# Designing a minibinder against a DUF3052 domain

The surface that the binder covered consisted of an exposed strand, a neighboring helix with nonpolar side chains, and several loops rich in polar and charged residues. It belonged to the target, a DUF3052 domain-containing protein from Planctomycetota. All structures and effects on binding described here came from prediction, and none was measured in a laboratory.

Target sequence: MAMESACHLKVGKERYEGKARMEADHIDFAGSTKYRFRIAELTAPRQEGPVVLFGFHGNTVSIDLHSEKTATHWIEHMLHPRTLADKLGIRDGQTIRIMNIDDPAFMNSLHNKSARVVHNGESRCDLVMLGVERASELRQIEDLCENLESDGAIWVVLPKSVRTVTKANVHAAAREAGLTPVEVVDFSETQAAHKIMRPAHARAKRATAKAR

Starting binder sequence: SMTLLRKEKVEGYSMLIKRDENGNIYYFLEPDDGSETIMFPPQPMTEEGLAKARALIRKFAEEDRRRRR

Folding the sequences together gives this model.
Amino acid sequence: MAMESACHLKVGKERYEGKARMEADHIDFAGSTKYRFRIAELTAPRQEGPVVLFGFHGNTVSIDLHSEKTATHWIEHMLHPRTLADKLGIRDGQTIRIMNIDDPAFMNSLHNKSARVVHNGESRCDLVMLGVERASELRQIEDLCENLESDGAIWVVLPKSVRTVTKANVHAAAREAGLTPVEVVDFSETQAAHKIMRPAHARAKRATAKAR
Amino acid sequence: SMTLLRKEKVEGYSMLIKRDENGNIYYFLEPDDGSETIMFPPQPMTEEGLAKARALIRKFAEEDRRRRR
């Protein structure tokens, strides 16, 4: 799938040459100027051959991607954004530990993935999905790292805008466990998912934990 | 309460097929240590569904061997 392409951009009457990149929720353009087109703010996305067209903030925008296949692919993405499982980086062949999450939409999003879910035990896993309602529950993070693959991640899922657990609490707990915040996605209308991972240099070294 | 419909050995793992109270079919993977995981996506109990489930178990068995070594 081509996620980046040389392109001719028109915004209203202005024209630019550069590169466009399709991201999960926006299109970035870089050339002599920069634009970010958030997919949620686009109107009437449509295709004319190799050209993607849409409205954005009162302007007609066209992006000539020089490929009809690429334009078709980008239009499909704009009309059918990534599933929750895609946003969480869930891929075929993964082992996923799910803790304290009872969300039917999340479980339903897994149906397009060839994965296995671990409920309990000490199996190695690629991802941990940890639901929390209180800051005290974040103490689990350090222990969860013991069975996490070196390039694996923990998604901490917490309610939006409550005082019992905050983003600052997640960041502090991550740092105490030797992890760094990487990304935040909307999990549902009421919850956000915060991704924490080992730092990039620790992942590249395939750090070996000593037995304790 | 689930009803065990079928148990089959694949790559040294037990594949268990169970039906819940609502008639939904679930495929479980059980290694020799007794831990039990649910495999996704769900598959019907058809020749094609069974073949897909077995292929998935072979993939996980290969991954498990890689992780142990």

In the starting model, the fourth strand of this 69-residue binder ran along the target's strand, with backbone hydrogen bonds from binder Ile38 to target Val117 and from binder Phe40 to target Ala115. The binder's helix lay alongside, over target Gly93, Arg116 and Asp126. Each variant carried one or more swaps and was compared with the template, the best design up to that point.

## The paired strands and their surroundings

The first variant changed binder Ile38 to Lys, Lys59 to His and Asp64 to Asn. Ile38 had paired with the backbone of target Val117, Lys59 had grazed Asp92 and Gly93, and Asp64 had formed a salt bridge with Arg116. Together the swaps were predicted to impair binding, and the model found no reliable placement for the binder. Asparagine lacks the charge for that salt bridge, and lysine favors a strand less than isoleucine does, so either could have contributed.

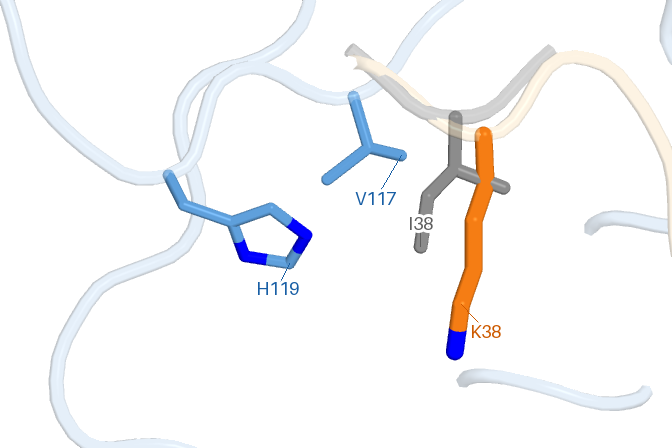
Ile38 to Lys, overlaid on the template's pose near target Val117 and His119, with the old side chain gray, the new one orange and target residues blue. Only one of the repeated predictions is pictured each time, with dashes for its possible hydrogen bonds; some don't hold up in repeat predictions, and the text doesn't count them.

Binder Met39, in light contact with target Ala115 and Arg116, was next changed to Asn. This variant came out behind in the prediction, with its position on the target uncertain. Asparagine is short, polar and a poor strand former, and it may have unsettled the backbone between the paired residues on either side.

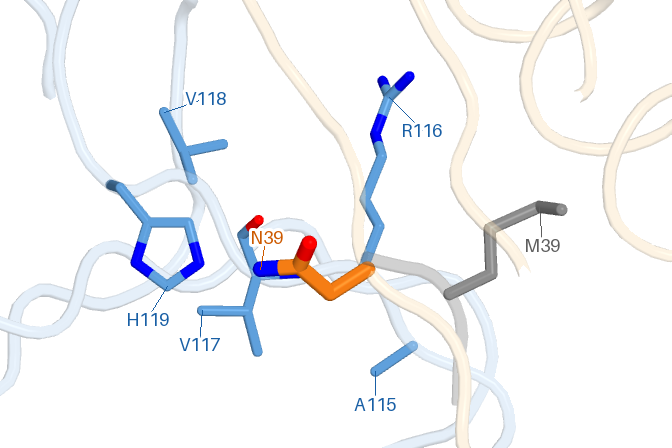
Met39 to Asn, overlaid on the template's pose beside the target stretch from Ala115 to His119.

Another variant combined Ser35 to Glu, Lys59 to Met and Phe60 to Trp. Binder Ser35 had brushed target Ser123, Lys59 had sat at the edge of Asp92 and Gly93, and Phe60 had rested against Gly93, Ala115 and Arg116. By the model, the result was less likely to bind, and no dependable complex emerged. Tryptophan may have been too bulky for the site, although the accompanying charge changes could also have been responsible.

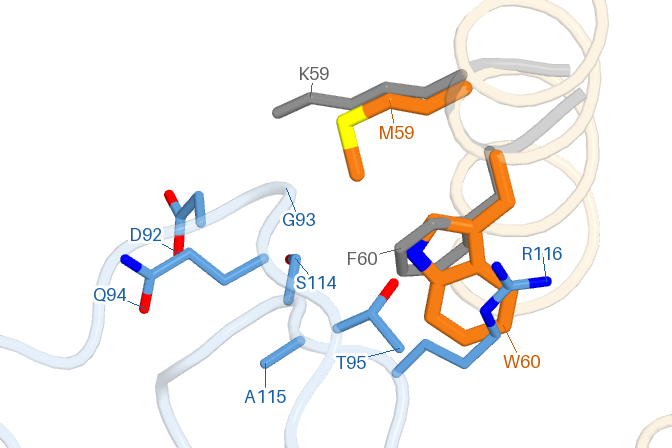
Phe60 to Trp and Lys59 to Met, with target Asp92, Gly93, Ala115 and Arg116 among the residues drawn.

On the binder's third strand, Leu29 was changed to Met. The leucine had only just reached target Arg116. The swap was computed to be unfavorable and left the docking in doubt. So marginal a contact did not explain the result; the branched leucine may have mattered more for the binder's own packing.

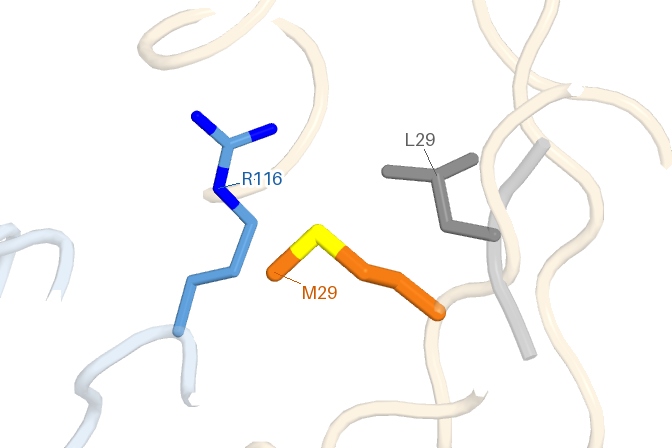
Leu29 to Met near target Arg116.

Thr37 to Met, Met39 to Glu and Arg67 to Tyr were then tried together. Binder Thr37 had lain against target Val117 and Val118, and Met39 had skimmed Ala115 and Arg116. Arg67, though close to the like charge of Arg116, had formed salt bridges with Asp126 and Glu149 and a hydrogen bond to the backbone of Arg124. The combination was predicted to weaken binding, and the model could not settle on an arrangement. Tyrosine cannot replace those salt bridges, but the strand swaps may have shared the cost.

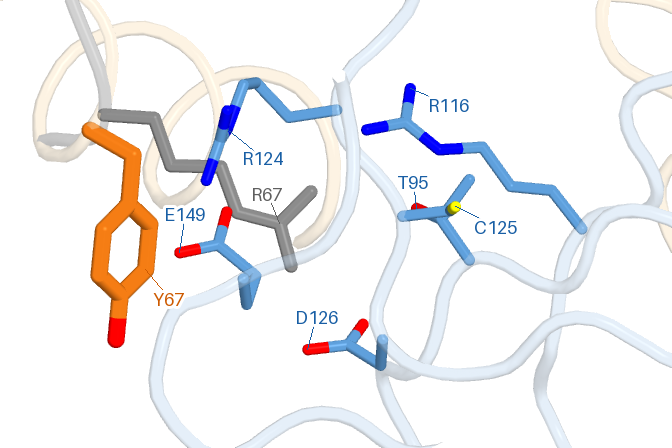
Arg67 to Tyr, overlaid on the template's pose near target Arg116, Arg124, Asp126 and Glu149.

Binder Thr37 to Val, on its own, altered the same contact with target Val117 and Val118. The variant came out behind in the prediction and had no trustworthy bound structure. Valine has nearly the shape of threonine, with a methyl in place of the hydroxyl. This suggested that the position preferred a polar group despite its nonpolar neighbors.

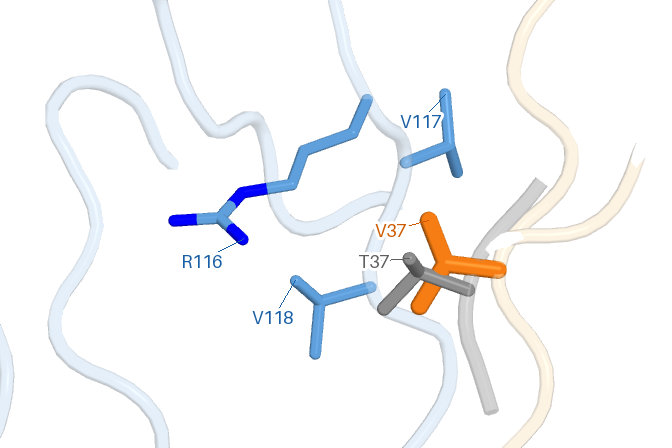
Thr37 to Val, overlaid on the template's pose beside target Arg116, Val117 and Val118.

## The nonpolar patch and the charged cluster

Binder Phe40 was changed to Met. Besides pairing with the backbone of target Ala115, the phenylalanine had nestled among Met107, Leu110, His111 and Val117. The model judged this variant less likely to bind and could not place it with confidence. Methionine is hydrophobic too, but its thin, flexible chain probably covered the patch less well than a broad, rigid ring.

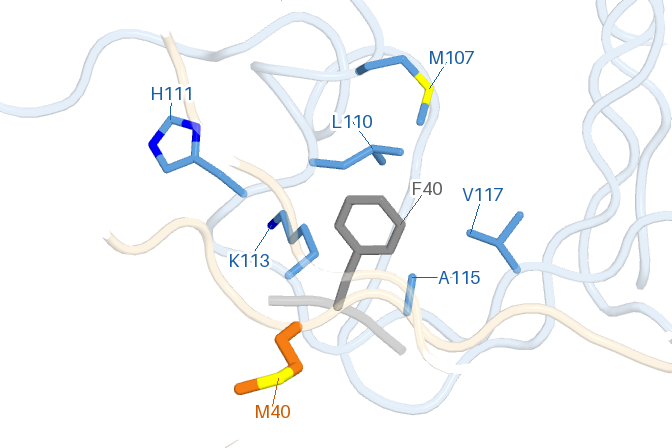
Phe40 to Met among target Met107, Leu110, His111 and Val117.

Arg67 to Gln replaced the binder side chain that had reached target Asp126, Glu149 and the backbone of Arg124. This swap was predicted to impair binding, and the resulting complex was unreliable. Glutamine can donate hydrogen bonds, but it is shorter and neutral. Losing the attraction to the acidic residues apparently outweighed any relief from repulsion by target Arg116.

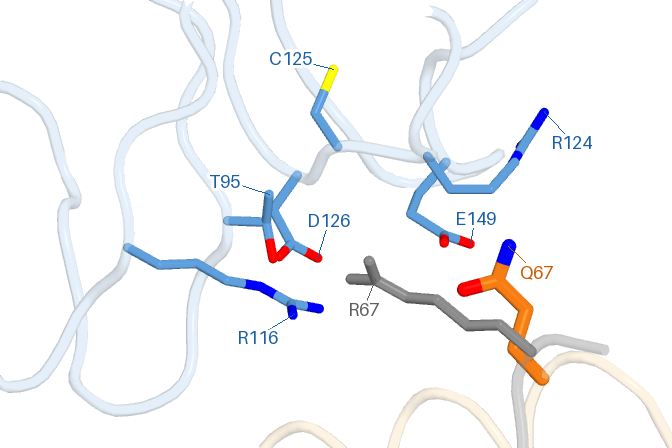
Arg67 to Gln, overlaid on the template's pose near target Arg124, Asp126 and Glu149.

The following variant carried Phe40 to Val, Leu56 to Ile and Arg67 to Lys. Binder Phe40 had covered the patch around target Leu110, Leu56 had touched Ser114, and Arg67 had bridged Asp126 and Glu149. The set was computed to be unfavorable, with no well-defined binding mode. Lysine kept the positive charge, but valine offered much less surface than phenylalanine and isoleucine suits a helix less than leucine. The result therefore could not show whether lysine alone would have served.

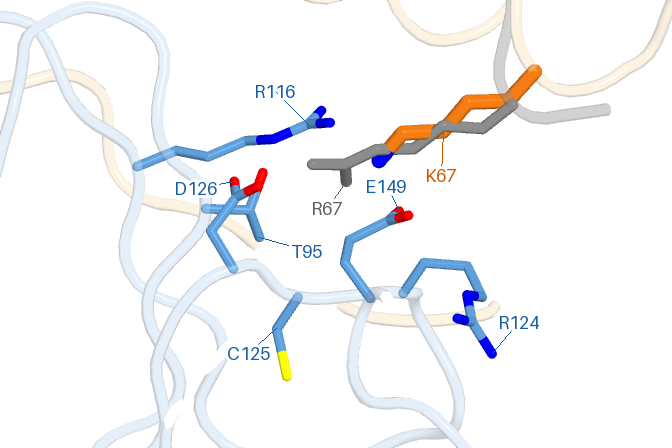
Arg67 to Lys, overlaid on the template's pose near target Arg116, Asp126 and Glu149.

Phe40 to Leu was then combined with Glu63 to Asp and Arg67 to Glu. Binder Glu63 had made only a glancing contact with target Gly93, while Phe40 had occupied the nonpolar patch and Arg67 had faced the acidic pair. Binding was predicted to weaken, and the binder's location was again unclear. A glutamate near target Asp126 and Glu149 would be expected to turn attraction into repulsion, though the other swaps could have added to the loss.

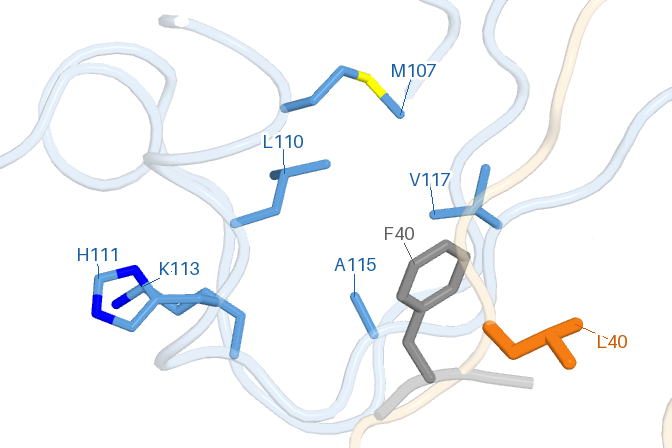
Phe40 to Leu, from the combined variant, with target Met107, Leu110, His111 and Val117.

Binder Phe40 to Leu was also tested alone, at the same contact with target Met107, Leu110, His111 and Val117. It came out behind in the prediction, without a convincing docked structure. The swap was thus unfavorable even with the helix unchanged. Taken with the methionine result, this implied that the patch needed the size or flat aromatic face of phenylalanine as well as its hydrophobicity.

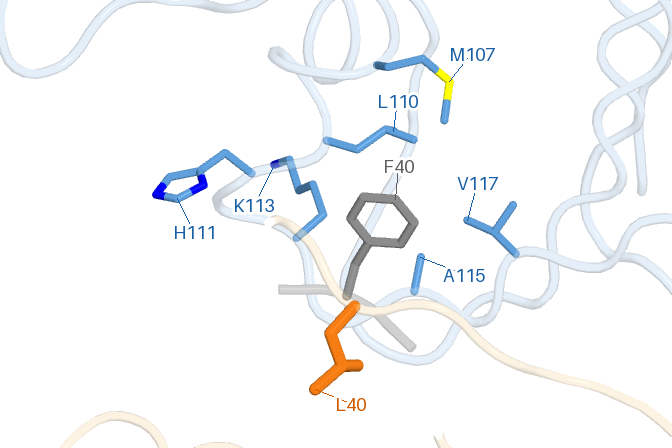
Phe40 to Leu as a single swap, with target Met107, Leu110, His111 and Val117.

## The surface around target Arg116

Binder Thr37, the neighbor of target Val117 and Val118, was changed to Ser. The swap was predicted to improve binding, and this variant became the template. The serine lay against target Arg116 instead of the valines. It kept the hydroxyl that valine had lacked and shed a methyl, so a small polar side chain seemed to suit the position, perhaps by letting the strands settle together more comfortably.

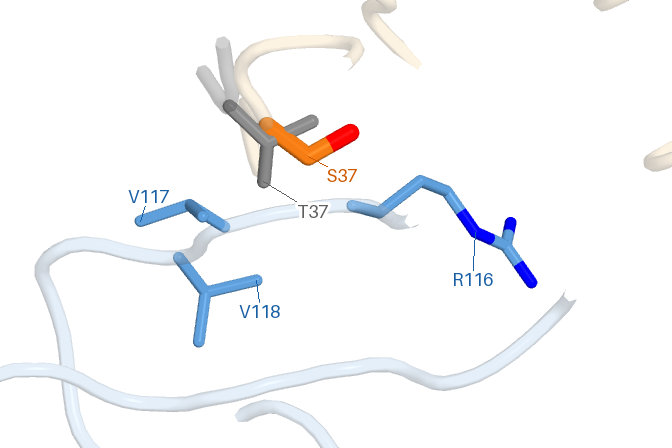
Thr37 to Ser beside target Arg116, Val117 and Val118.

With Ser37 in place, binder Glu63 was changed to Lys. In this template the glutamate had no consistent contact with the target. The variant was more likely to bind, by the model, and Lys63 was carried forward as well. The lysine formed a salt bridge with target Asp126 and a hydrogen bond to the backbone of Gly93, while binder Phe60 gained contact with Gln94 and lost it with Ser114. A long, positive side chain probably helped because it could reach oxygen atoms that a glutamate would have repelled.

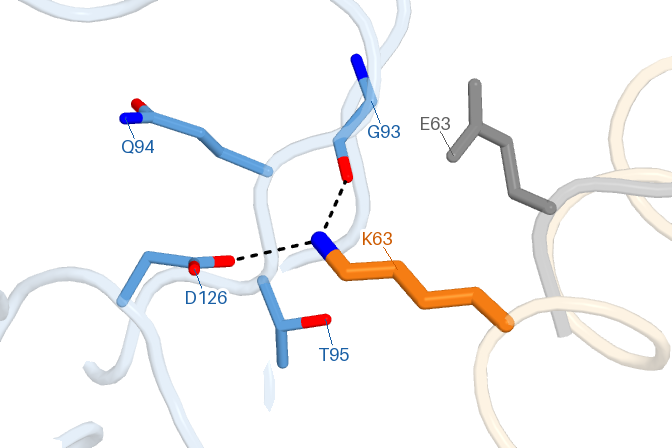
Glu63 to Lys near target Gly93, Gln94, Thr95 and Asp126.

Pro31 to Ala, Ser35 to Asn and Glu36 to Asp were made together in the binder loop preceding the fourth strand. Pro31 had no lasting target contact, Ser35 had lightly touched target Asn120 and Ser123, and Glu36 had grazed Val117, Val118 and Asn120. The combination was predicted to strengthen binding greatly, and all three swaps entered the template.

Asn35 now rested against target Asn120 and Gly121, whereas neither Ala31 nor Asp36 held a regular contact. Elsewhere, binder Met39 settled against target Arg116, and binder Arg67 lost its close packing with Glu149 while keeping the salt bridge. Asparagine and aspartate are common in turns, and removing a proline frees the backbone, so the loop may have found a better-fitting shape. No single swap could be given the credit.

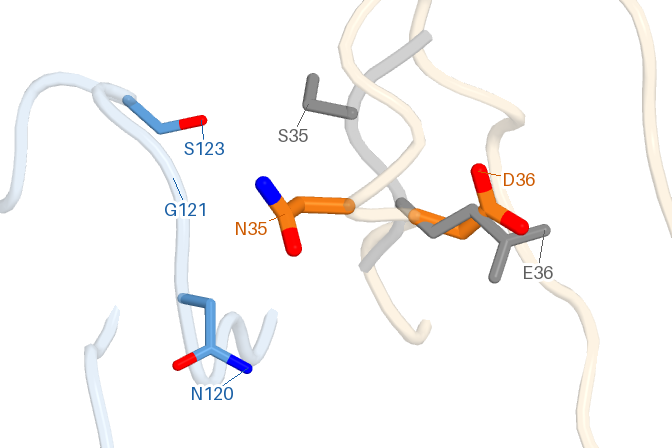
Ser35 to Asn and Glu36 to Asp near target Asn120, Gly121 and Ser123.

Binder Phe60 was then changed to Ala. Its ring had spread across target Gly93, Gln94, Ala115 and Arg116. This swap was computed to be strongly unfavorable, and the model no longer gave a credible complex, so phenylalanine was retained. Alanine's methyl probably left a gap where the ring had joined the binder's helix to the target's loop and strand.

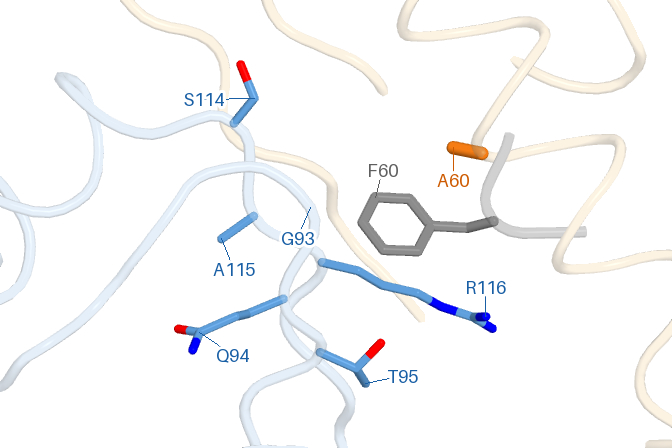
Phe60 to Ala, with target Gly93, Gln94, Ala115 and Arg116 among the residues drawn.

## The interface as a whole

The best design carried Pro31 to Ala, Ser35 to Asn, Glu36 to Asp, Thr37 to Ser and Glu63 to Lys. It came out far ahead of the starting binder in the prediction, and its interface was modelled with confidence.

Final binder sequence: SMTLLRKEKVEGYSMLIKRDENGNIYYFLEADDGNDSIMFPPQPMTEEGLAKARALIRKFAEKDRRRRR

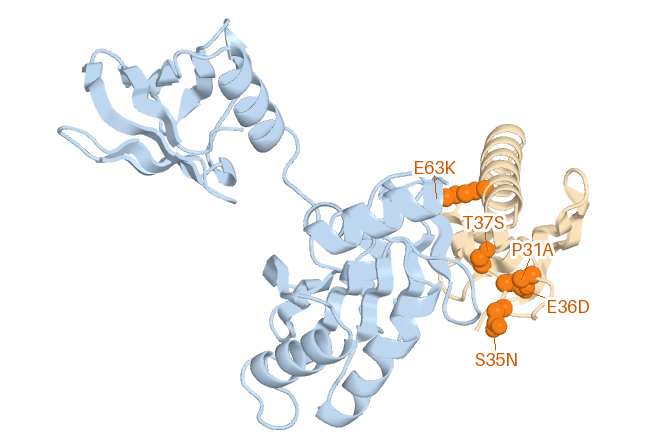
The final complex, with the target pale blue, the binder pale orange and the side chains that differ from the start shown as orange spheres.

The predictions favored a binder strand paired with target Ala115 and Val117 through the backbone of residues 40 and 38, supported by phenylalanines at positions 40 and 60. Phe40 covered the patch at target Met107, Leu110, His111 and Val117, with binder Pro41 and Pro42 also against His111. Phe60 covered the surface between target Gly93 and Arg116.

Around this core, the predictions favored long, positive side chains facing the target's acids, with Lys63 at Asp126 and Arg67 at Glu149, while the retained Asp64 paired with target Arg116. They also preferred a small hydroxyl side chain at binder position 37 and, as a set, Ala31, Asn35 and Asp36 in the loop. The changes to avoid, by the model, were smaller or nonaromatic replacements for either phenylalanine, loss of the charge at 67, valine at 37, asparagine at 39 and methionine at 29.